Engineer: A leucine sits among acidic residues on one helix of our target, a globin domain-containing protein, and a nanobody is modelled against that patch.

The target sequence is: MNDYTIQLVKESFDLVEPMAPQAAALFHEHLSQMHPTLQSLLEGHADVQGEKLLQAVGETIRQLWEPGTLEPVVHGLGQRHAGLFGLRDEDYDAVGGALLKTLEQGLGPAFDDETRAAWVDVYAAMTGALKQVAADHAAR

The starting nanobody is: QVQLVESGGGLVQAGGSLRLSCAASGSILGSHTVGWYRQAPGKQRELVAAIMRNGRIVYADSVKGRFTLSRDNAKNTVYLQMNSLKPEDTAVYYCNVRSGGTYWGQGTQVTVSS

Co-folded model of the target and the binder:
């Protein structure tokens, strides 16, 4: 992940934030539609966990200015949102899928292939760091 | 602090044209992402057109080919030229700038009669 990837994500996030309530509603709709394929989300309150992770994505992007700050930002986030530690790989995948569909629908042509790839990279780095924080917390 | 003022809205017949303006206090529009959004009664706000920090301009599919976004840095103003207007374009149009914070104009009403 490099500075250009971060810049693409922050610029597209700038376009989405003015539509934040409707972006949240679209995200909820997409995540709910993915329920039949994501059975692990049915054990918990899937919509609540998904919305918490979406909020965490937003907090991360607002604090992310360079590649080296991702891990400290995610570490602080994990400490503030301990409920995220119970998420499985399937949960992260469902949230990531719903997030990308939401961005595609909300941004239209502004969400080009390069911007989509940037979001995939940042989301994967963020969730990888969250899993590491969760592993460290469990080992305590 | 940045203040944004939209103008240029009004009532127009289908097929007509309007030019919206977004004027800013200070030289903020030339170096930041500037977006035009619209919200029709009972509908969600949607992105219409934007100019990115790198100068790239994007349009919603529903307005591409009919609307043209431009920037005049000397006047610190962004324009949205709206041609071939349709009743579906009826909405309040908002200008938005992201620069250390979020800045909105008051909105300008565009009404397109059939």
């Amino acid at each position: 992940m490099n500075d250009y990837t971060i810049q693409l994500v922050k610029e597209s996030f700038d376009l989405v934030e003015p539509m934040a309530p409707q972006a949240a509603a679209l995200f909820h709709e997409h995540l709910s539609q993915m329920h039949p394929t994501l059975q692990s989300l049915l054990e918990g309150h899937a919509d609540v966990q998904g919305e918490k992770l979406l909020q965490a994505v937003g907090e991360t992007i607002r604090q992310l200015w360079e590649p080296g700050t991702l891990e400290p930002v995610v570490h602080g986030l994990g400490q503030r949102h301990a409920g995220l530690f119970g998420l499985r790989d399937e949960d992260y995948d469902a949230v990531g899928g719903a997030l990308l569909k939401t961005l595609e629908q909300g941004l239209g042509p502004a969400f080009d292939d390069e911007t989509r790839a940037a979001w995939v990279d940042v989301y994967a780095a963020m969730t990888g760091a969250l899993k590491q924080v969760a592993a460290d917390h469990a080992a305590r | 602090q940045v203040q944004l003022v939209e103008s240029g809205g009004g009532l127009v017949q289908a097929g007509g044209s309007l030019r919206l303006s977004c004027a800013a206090s200070g030289s903020i529009l030339g170096s930041h992402t500037v977006g035009w959004y619209r919200q029709a009664p009972g509908k969600q706000r949607e992105l219409v057109a934007a100019i990115m920090r790198n100068g790239r301009i994007v349009y919603a599919d529903s307005v591409k080919g009919r609307f043209t976004l431009s920037r005049d840095n000397a006047k610190n103003t962004v324009y949205l030229q709206m041609n071939s207007l349709k009743p579906e374009d009826t909405a309040v149009y908002y200008c938005n700038v992201r620069s250390g914070g979020t800045y909105w104009g008051q909105g300008t009403q565009v009404t397109v009669s059939s």

Analyst: All structures and binding effects here are computed predictions; none is measured. That leucine is target Leu15, numbering each chain sequentially rather than by an antibody scheme. The nanobody's Thr33, Ala50 and Met52 surround it, while its arginines pair with target Asp14, Glu17 and Asp112. This design is our first baseline.

Engineer: In which direction do Thr33→Asp, Tyr59→Gln and Arg98→Ile together push predicted binding?

Analyst: Sharply downward, so the baseline stays. No reliable complex emerges. In the baseline, Thr33 in CDR1 rests on target Leu15, Tyr59 in CDR2 grazes target Pro109, and Arg98 in CDR3 forms salt bridges with target Asp14 and Glu17. Adding negative charge and removing positive charge probably suits this acidic surface poorly, though no mutation is isolated.

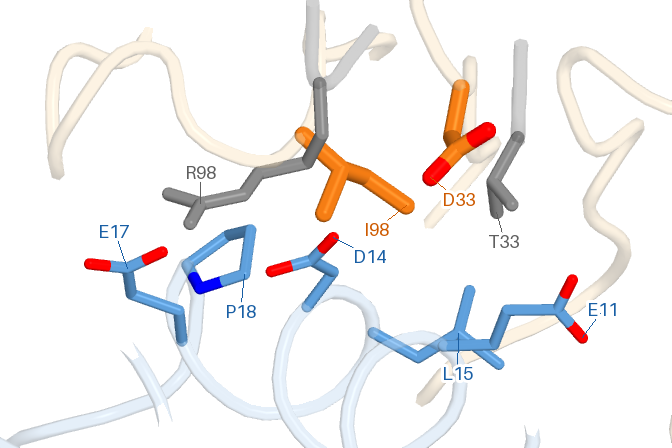
Arg98→Ile and Thr33→Asp near target Glu11, Asp14, Leu15 and Glu17, with old side chains gray, new ones orange and target residues blue. Each close-up shows one of several predicted models, with close polar atoms joined by dashes; only those that persist from model to model count as bonds in the text.

Engineer: Does the Ser31→Ile design hold on to the target more tightly?

Analyst: Seemingly yes, by prediction, and it becomes the baseline. Neither side chain at this CDR1 position keeps steady contact with the target, and the nanobody's Arg53 even loses its salt bridge to target Asp14. The contacts don't explain the gain.

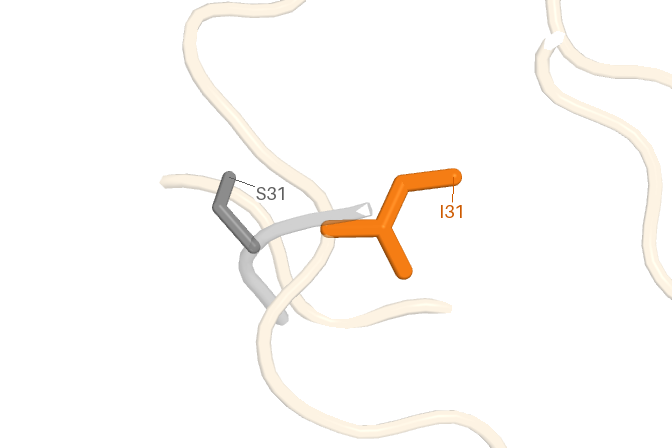
Ser31→Ile, with no target residue close enough to draw.

Engineer: What's Met52→Arg likely to do to binding?

Analyst: Likely nothing, so the baseline stands. Met52 in CDR2 lies against target Glu11 and Leu15. Arginine gives up Leu15, but forms salt bridges with target Glu11 and Asp112 and hydrogen bonds to Thr115 and the Ala110 backbone. The polar gains may simply offset the lost hydrophobic contact and the cost of shedding water from charged groups.

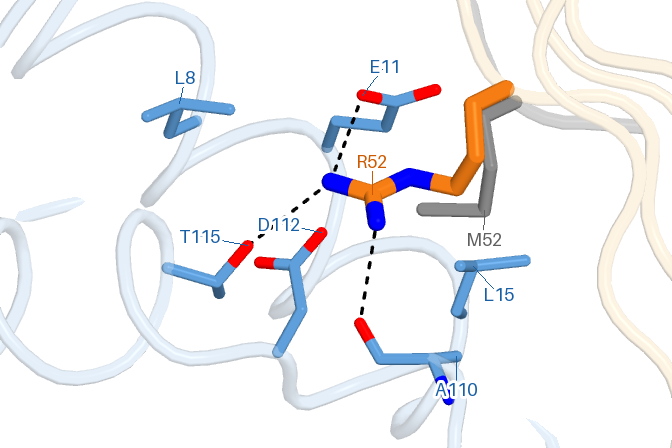
Met52→Arg among target Glu11, Leu15, Ala110, Asp112 and Thr115.

Engineer: True or false: a design with Arg56→Lys, Tyr59→Trp and Asn96→Gly would outperform the baseline in binding.

Analyst: False, it is predicted to underperform badly and is dropped. Lys56 in CDR2 keeps the salt bridge to target Asp112, and Trp59 skims target Pro109 as tyrosine does. Gly96 in CDR3 loses a light touch on target Pro18. Elsewhere, the nanobody's Leu47 leaves target Met19, and its Arg98 loses target Asp14 and approaches the like-charged target Arg62. That suggests a wider disturbance, with no single mutation clearly responsible.

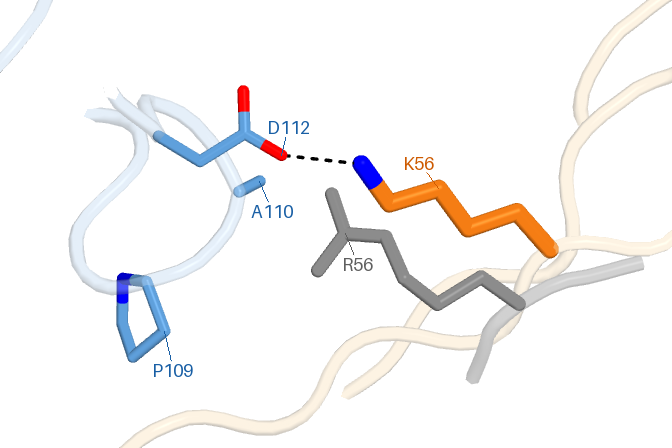
Arg56→Lys beside target Pro109, Ala110 and Asp112.

Engineer: Is Thr33→Lys tolerated without loss of affinity?

Analyst: No, much of the predicted affinity is lost, and the baseline is unchanged. Threonine's contact with target Leu15 gives way to no dependable binding arrangement. Despite the nearby acids, a long, charged side chain probably fits poorly against that leucine.

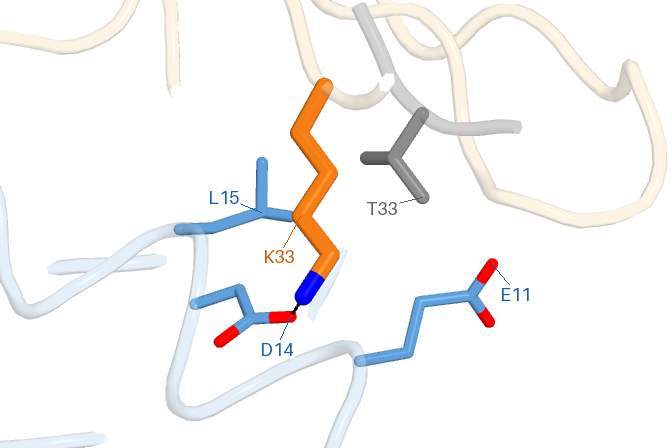
Thr33→Lys near target Glu11, Asp14 and Leu15.

Engineer: In which direction do Met52→Ser, Arg56→Lys and Thr102→Ser push predicted binding?

Analyst: Far downward, so none is kept. The complex is too uncertain to read new contacts from. In the baseline, Met52 covers target Glu11 and Leu15, Arg56 pairs with target Asp112, and Thr102 in CDR3 has no lasting contact. Shortening residue 52 is a plausible cause, but this design cannot separate the mutations.

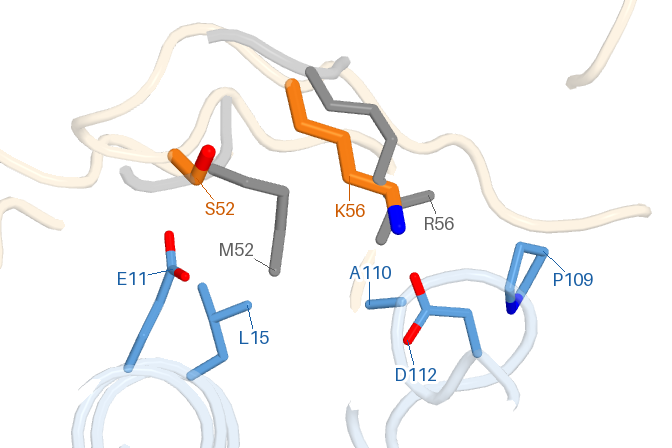
Arg56→Lys and Met52→Ser, overlaid on the earlier pose, near target Glu11, Leu15 and Asp112.

Engineer: Does a design with Met52→Ser alone hold on more tightly?

Analyst: Seemingly not; its predicted grip loosens greatly, and the baseline stays. No convincing complex forms, so this mutation is damaging by itself. Serine is presumably too short to replace either methionine's contact with target Glu11 and Leu15 or arginine's salt bridges.

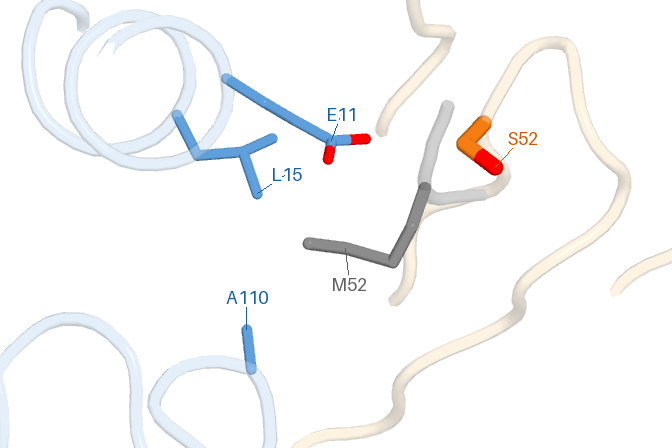
Met52→Ser, overlaid on the earlier pose, near target Glu11, Leu15 and Ala110.

Engineer: What are His32→Tyr, Thr33→Val and Met52→Ser likely to do to binding?

Analyst: Likely diminish it severely, so they are discarded. The nanobody finds no settled position. His32 in CDR1 has no steady contact to lose, whereas Thr33 and Met52 both meet target Leu15 in the baseline. Since Ser52 alone does such damage, we learn only that the other mutations don't rescue it.

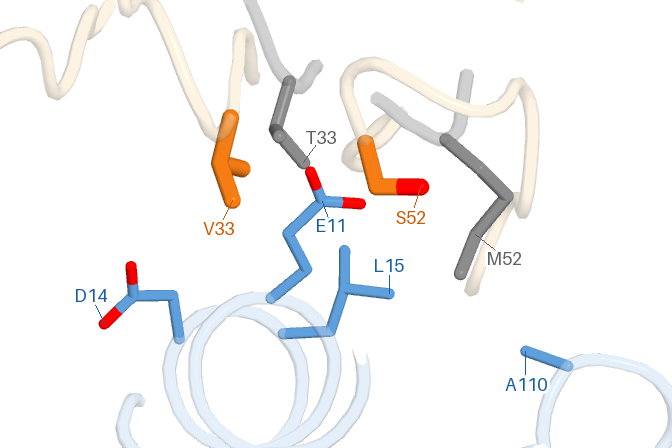
Met52→Ser and Thr33→Val near target Glu11, Asp14, Leu15 and Ala110.

Engineer: True or false: the Gly30→Arg design would outperform the baseline in binding.

Analyst: False, the two are predicted to tie, and the baseline remains. Neither residue at this CDR1 position engages the target steadily, although the nanobody's Leu47 picks up target Leu107. Positive charge with no partner seems to add little.

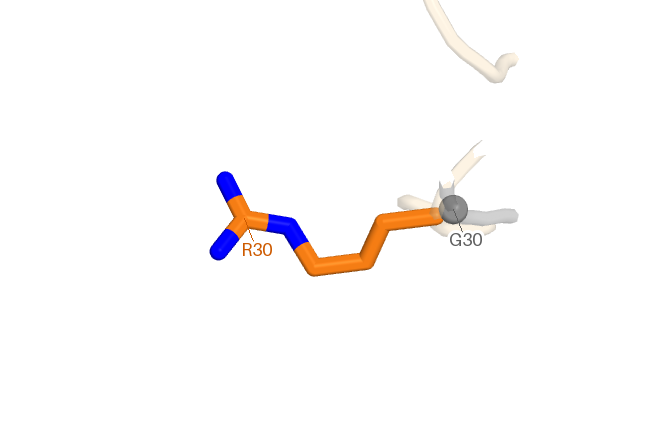
Gly30→Arg, with no target residue near enough to show.

Engineer: Are Arg56→Tyr, Val58→Leu and Arg98→Gly tolerated without loss of affinity?

Analyst: No, predicted affinity falls steeply, and the baseline holds. No trustworthy complex results. The mutations remove the arginines that pair with target Asp112 and Asp14, and enlarge the CDR2 valine resting on target Ala110. Lost charge pairing or crowding could each contribute.

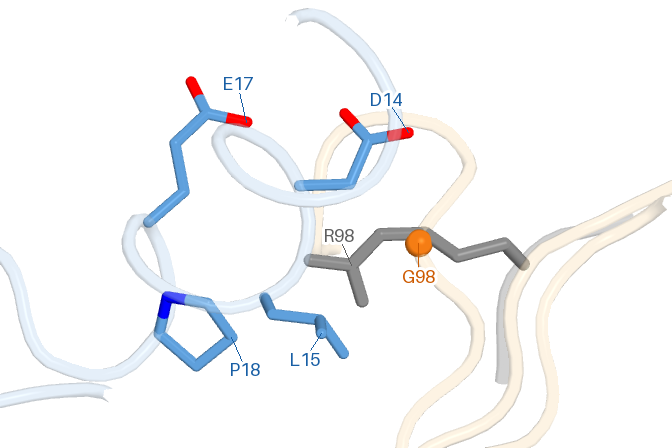
Arg98→Gly near target Asp14, Leu15, Glu17 and Pro18.

Engineer: In which direction do Arg53→Tyr, Tyr59→Phe and Arg98→Lys push predicted binding?

Analyst: Downward, so they aren't carried forward. Tyr53 in CDR2 preserves contact with target Gln7 and Glu11, including a hydrogen bond from its own backbone, and Phe59 still brushes target Pro109. Lys98 pairs with target Asp14 and Glu17 but lacks arginine's hydrogen bond to the Asp14 backbone. These modest differences don't clearly explain the decline.

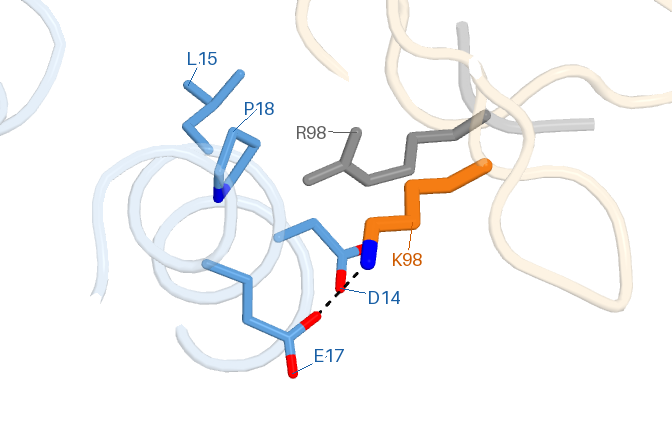
Arg98→Lys beside target Asp14, Leu15, Glu17 and Pro18.

Engineer: Does a design with Leu29→Ile, Met52→Arg and Ser99→Gly hold on more tightly?

Analyst: Seemingly yes, in the prediction, and all three enter the baseline. Arg52 again trades target Leu15 for salt bridges to Glu11 and Asp112 and a hydrogen bond to Thr115. Positions 29 in CDR1 and 99 in CDR3 make no steady contact before or after. Because Arg52 alone only ties, the gain seems to involve one or both of them, perhaps through loop shape.

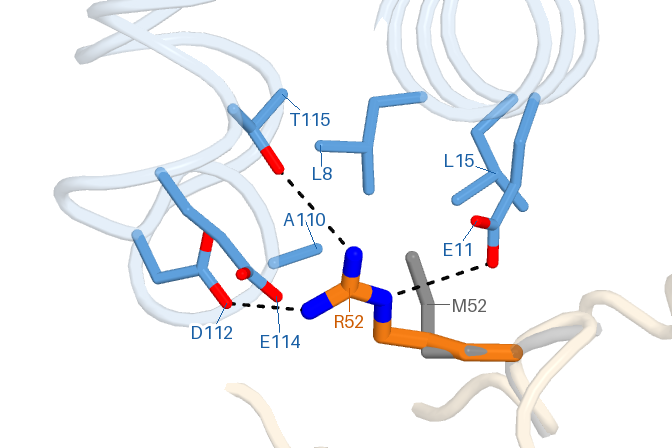
Met52→Arg among target Glu11, Leu15, Asp112 and Thr115.

Engineer: What are Ala50→Ile, Arg52→Tyr and Val58→Ile likely to do to binding?

Analyst: Likely diminish it greatly, leaving the baseline in place. The design has no credible docked arrangement. In the baseline's CDR2, Ala50 sits against target Leu15 and Val58 against target Ala110, so larger side chains may crowd those spots. Tyrosine also cannot reproduce Arg52's salt bridges. Their separate effects are unknown.

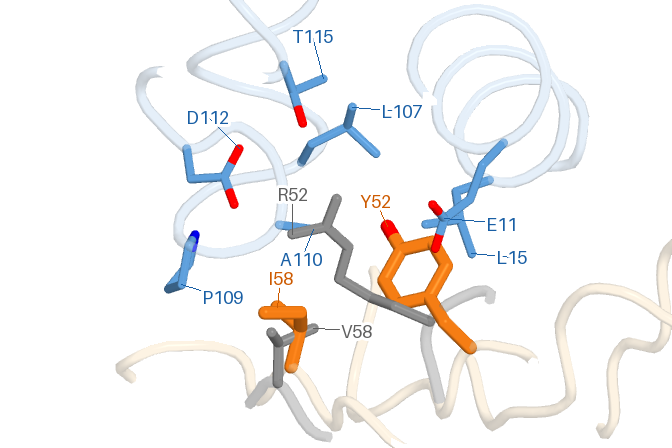
Arg52→Tyr and Val58→Ile, overlaid on the earlier pose, near target Glu11, Leu15, Ala110 and Asp112.

Engineer: True or false: a design with Gly30→Arg, Ile51→Gly and Arg98→His would outperform the baseline in binding.

Analyst: True, it is predicted to outperform it, and it becomes the baseline. Positions 30 in CDR1 and 51 in CDR2 still make no steady target contact. His98 stays against target Asp14 but gives up the salt bridges to Asp14 and Glu17, so those are evidently dispensable here. Meanwhile, the nanobody's Thr33 gains contact and a hydrogen bond with target Glu11. The loops may settle differently, but no one mutation can take the credit.

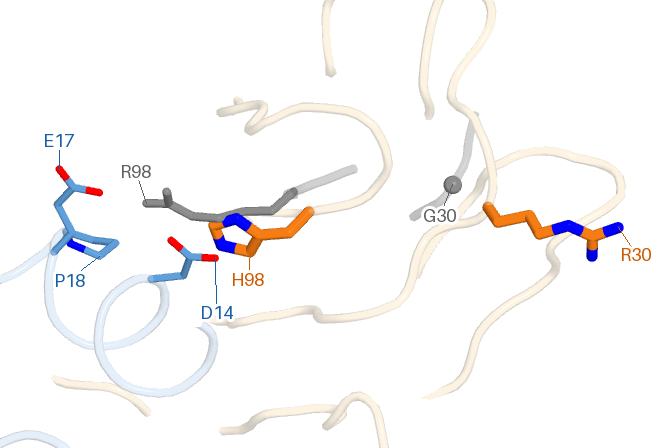
Arg98→His and Gly30→Arg, with target Asp14, Glu17 and Pro18.

Engineer: Are Thr33→Asn, Arg53→Pro and Tyr59→Leu tolerated without loss of affinity?

Analyst: No, predicted affinity is lost, and the baseline stays. Asn33 only grazes target Glu11, losing threonine's hydrogen bond to it and its contact with Leu15. Pro53 lies against target Gln7, Leu8 and Glu11, but the backbone hydrogen bond to Glu11 disappears, as expected for a residue with no amide hydrogen. Leu59 remains at the fringe of target Pro109. The nanobody's Arg52 also loses its salt bridges, and a new hydrogen bond from its Asn54 to target Glu114 apparently cannot compensate for the disruption around Glu11.

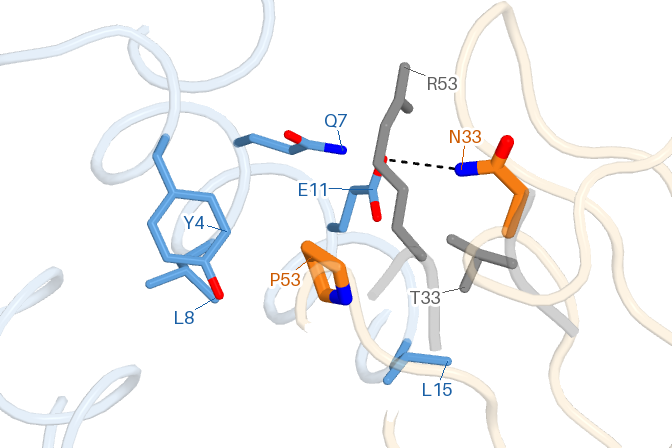
Arg53→Pro and Thr33→Asn near target Gln7, Leu8, Glu11 and Leu15.

Engineer: In which direction do Ala50→Tyr, Arg56→Met and Asn96→Ser push predicted binding?

Analyst: Steeply downward, so the baseline is retained. The complex cannot be placed with confidence. Tyrosine may be too bulky where Ala50 meets target Leu15, methionine cannot make Arg56's salt bridges to target Asp112 and Glu114, and serine shortens the side chain touching target Pro18. Any of these could matter.

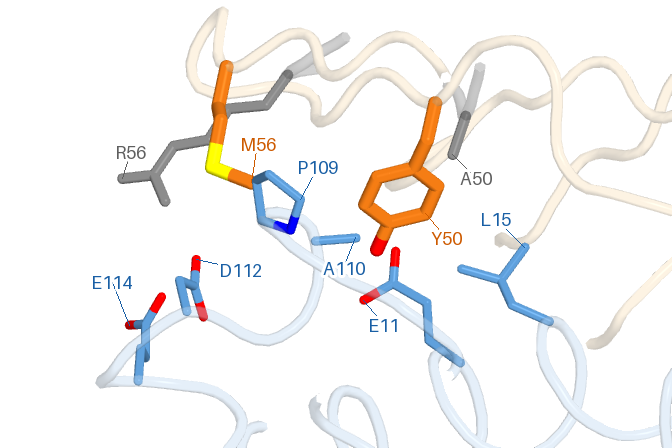
Ala50→Tyr and Arg56→Met near target Leu15, Asp112 and Glu114.

Engineer: Which design comes out best overall?

Analyst: The one carrying Leu29→Ile, Gly30→Arg, Ser31→Ile, Ile51→Gly, Met52→Arg, Arg98→His and Ser99→Gly. It is predicted to bind far better than the start, with a confidently modelled interface.

Its sequence is: QVQLVESGGGLVQAGGSLRLSCAASGSIIRIHTVGWYRQAPGKQRELVAAGRRNGRIVYADSVKGRFTLSRDNAKNTVYLQMNSLKPEDTAVYYCNVHGGGTYWGQGTQVTVSS

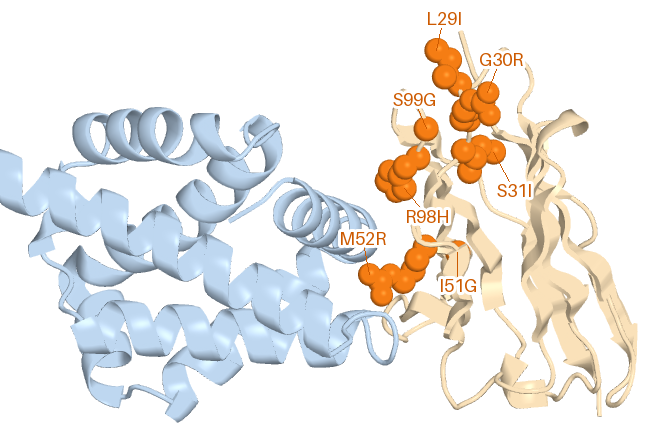
The whole final complex, with the target pale blue, the nanobody pale orange and side chains that differ from the start as orange spheres.

Engineer: So what does this target want from a binder?

Analyst: The predictions favor compact side chains around target Leu15 and long, basic ones reaching the neighboring acids. On the nanobody, that means Thr33, which touches target Leu15 and hydrogen bonds to Glu11, with small Ala50 alongside and Val58 against target Pro109 and Ala110. Position 52 suits methionine or arginine, the latter bridging target Glu11 and Asp112. Arg56 pairs with target Asp112 and Glu114, and position 53 offers its backbone to target Glu11. Histidine suffices at 98, beside target Asp14.

The nanobody's framework residues Tyr37, Gln44, Arg45, Leu47 and Trp104, together with Asn96, cover target Pro18, Met19 and Gln22, though those framework positions go untested. Every predicted gain includes a mutation without steady target contact, so such loop positions deserve attention.

The predictions argue most directly against lysine at 33 and serine at 52. Less certainly, since these come only in combinations, they disfavor bulk at 50 or 58, proline at 53 and losing the arginine at 56.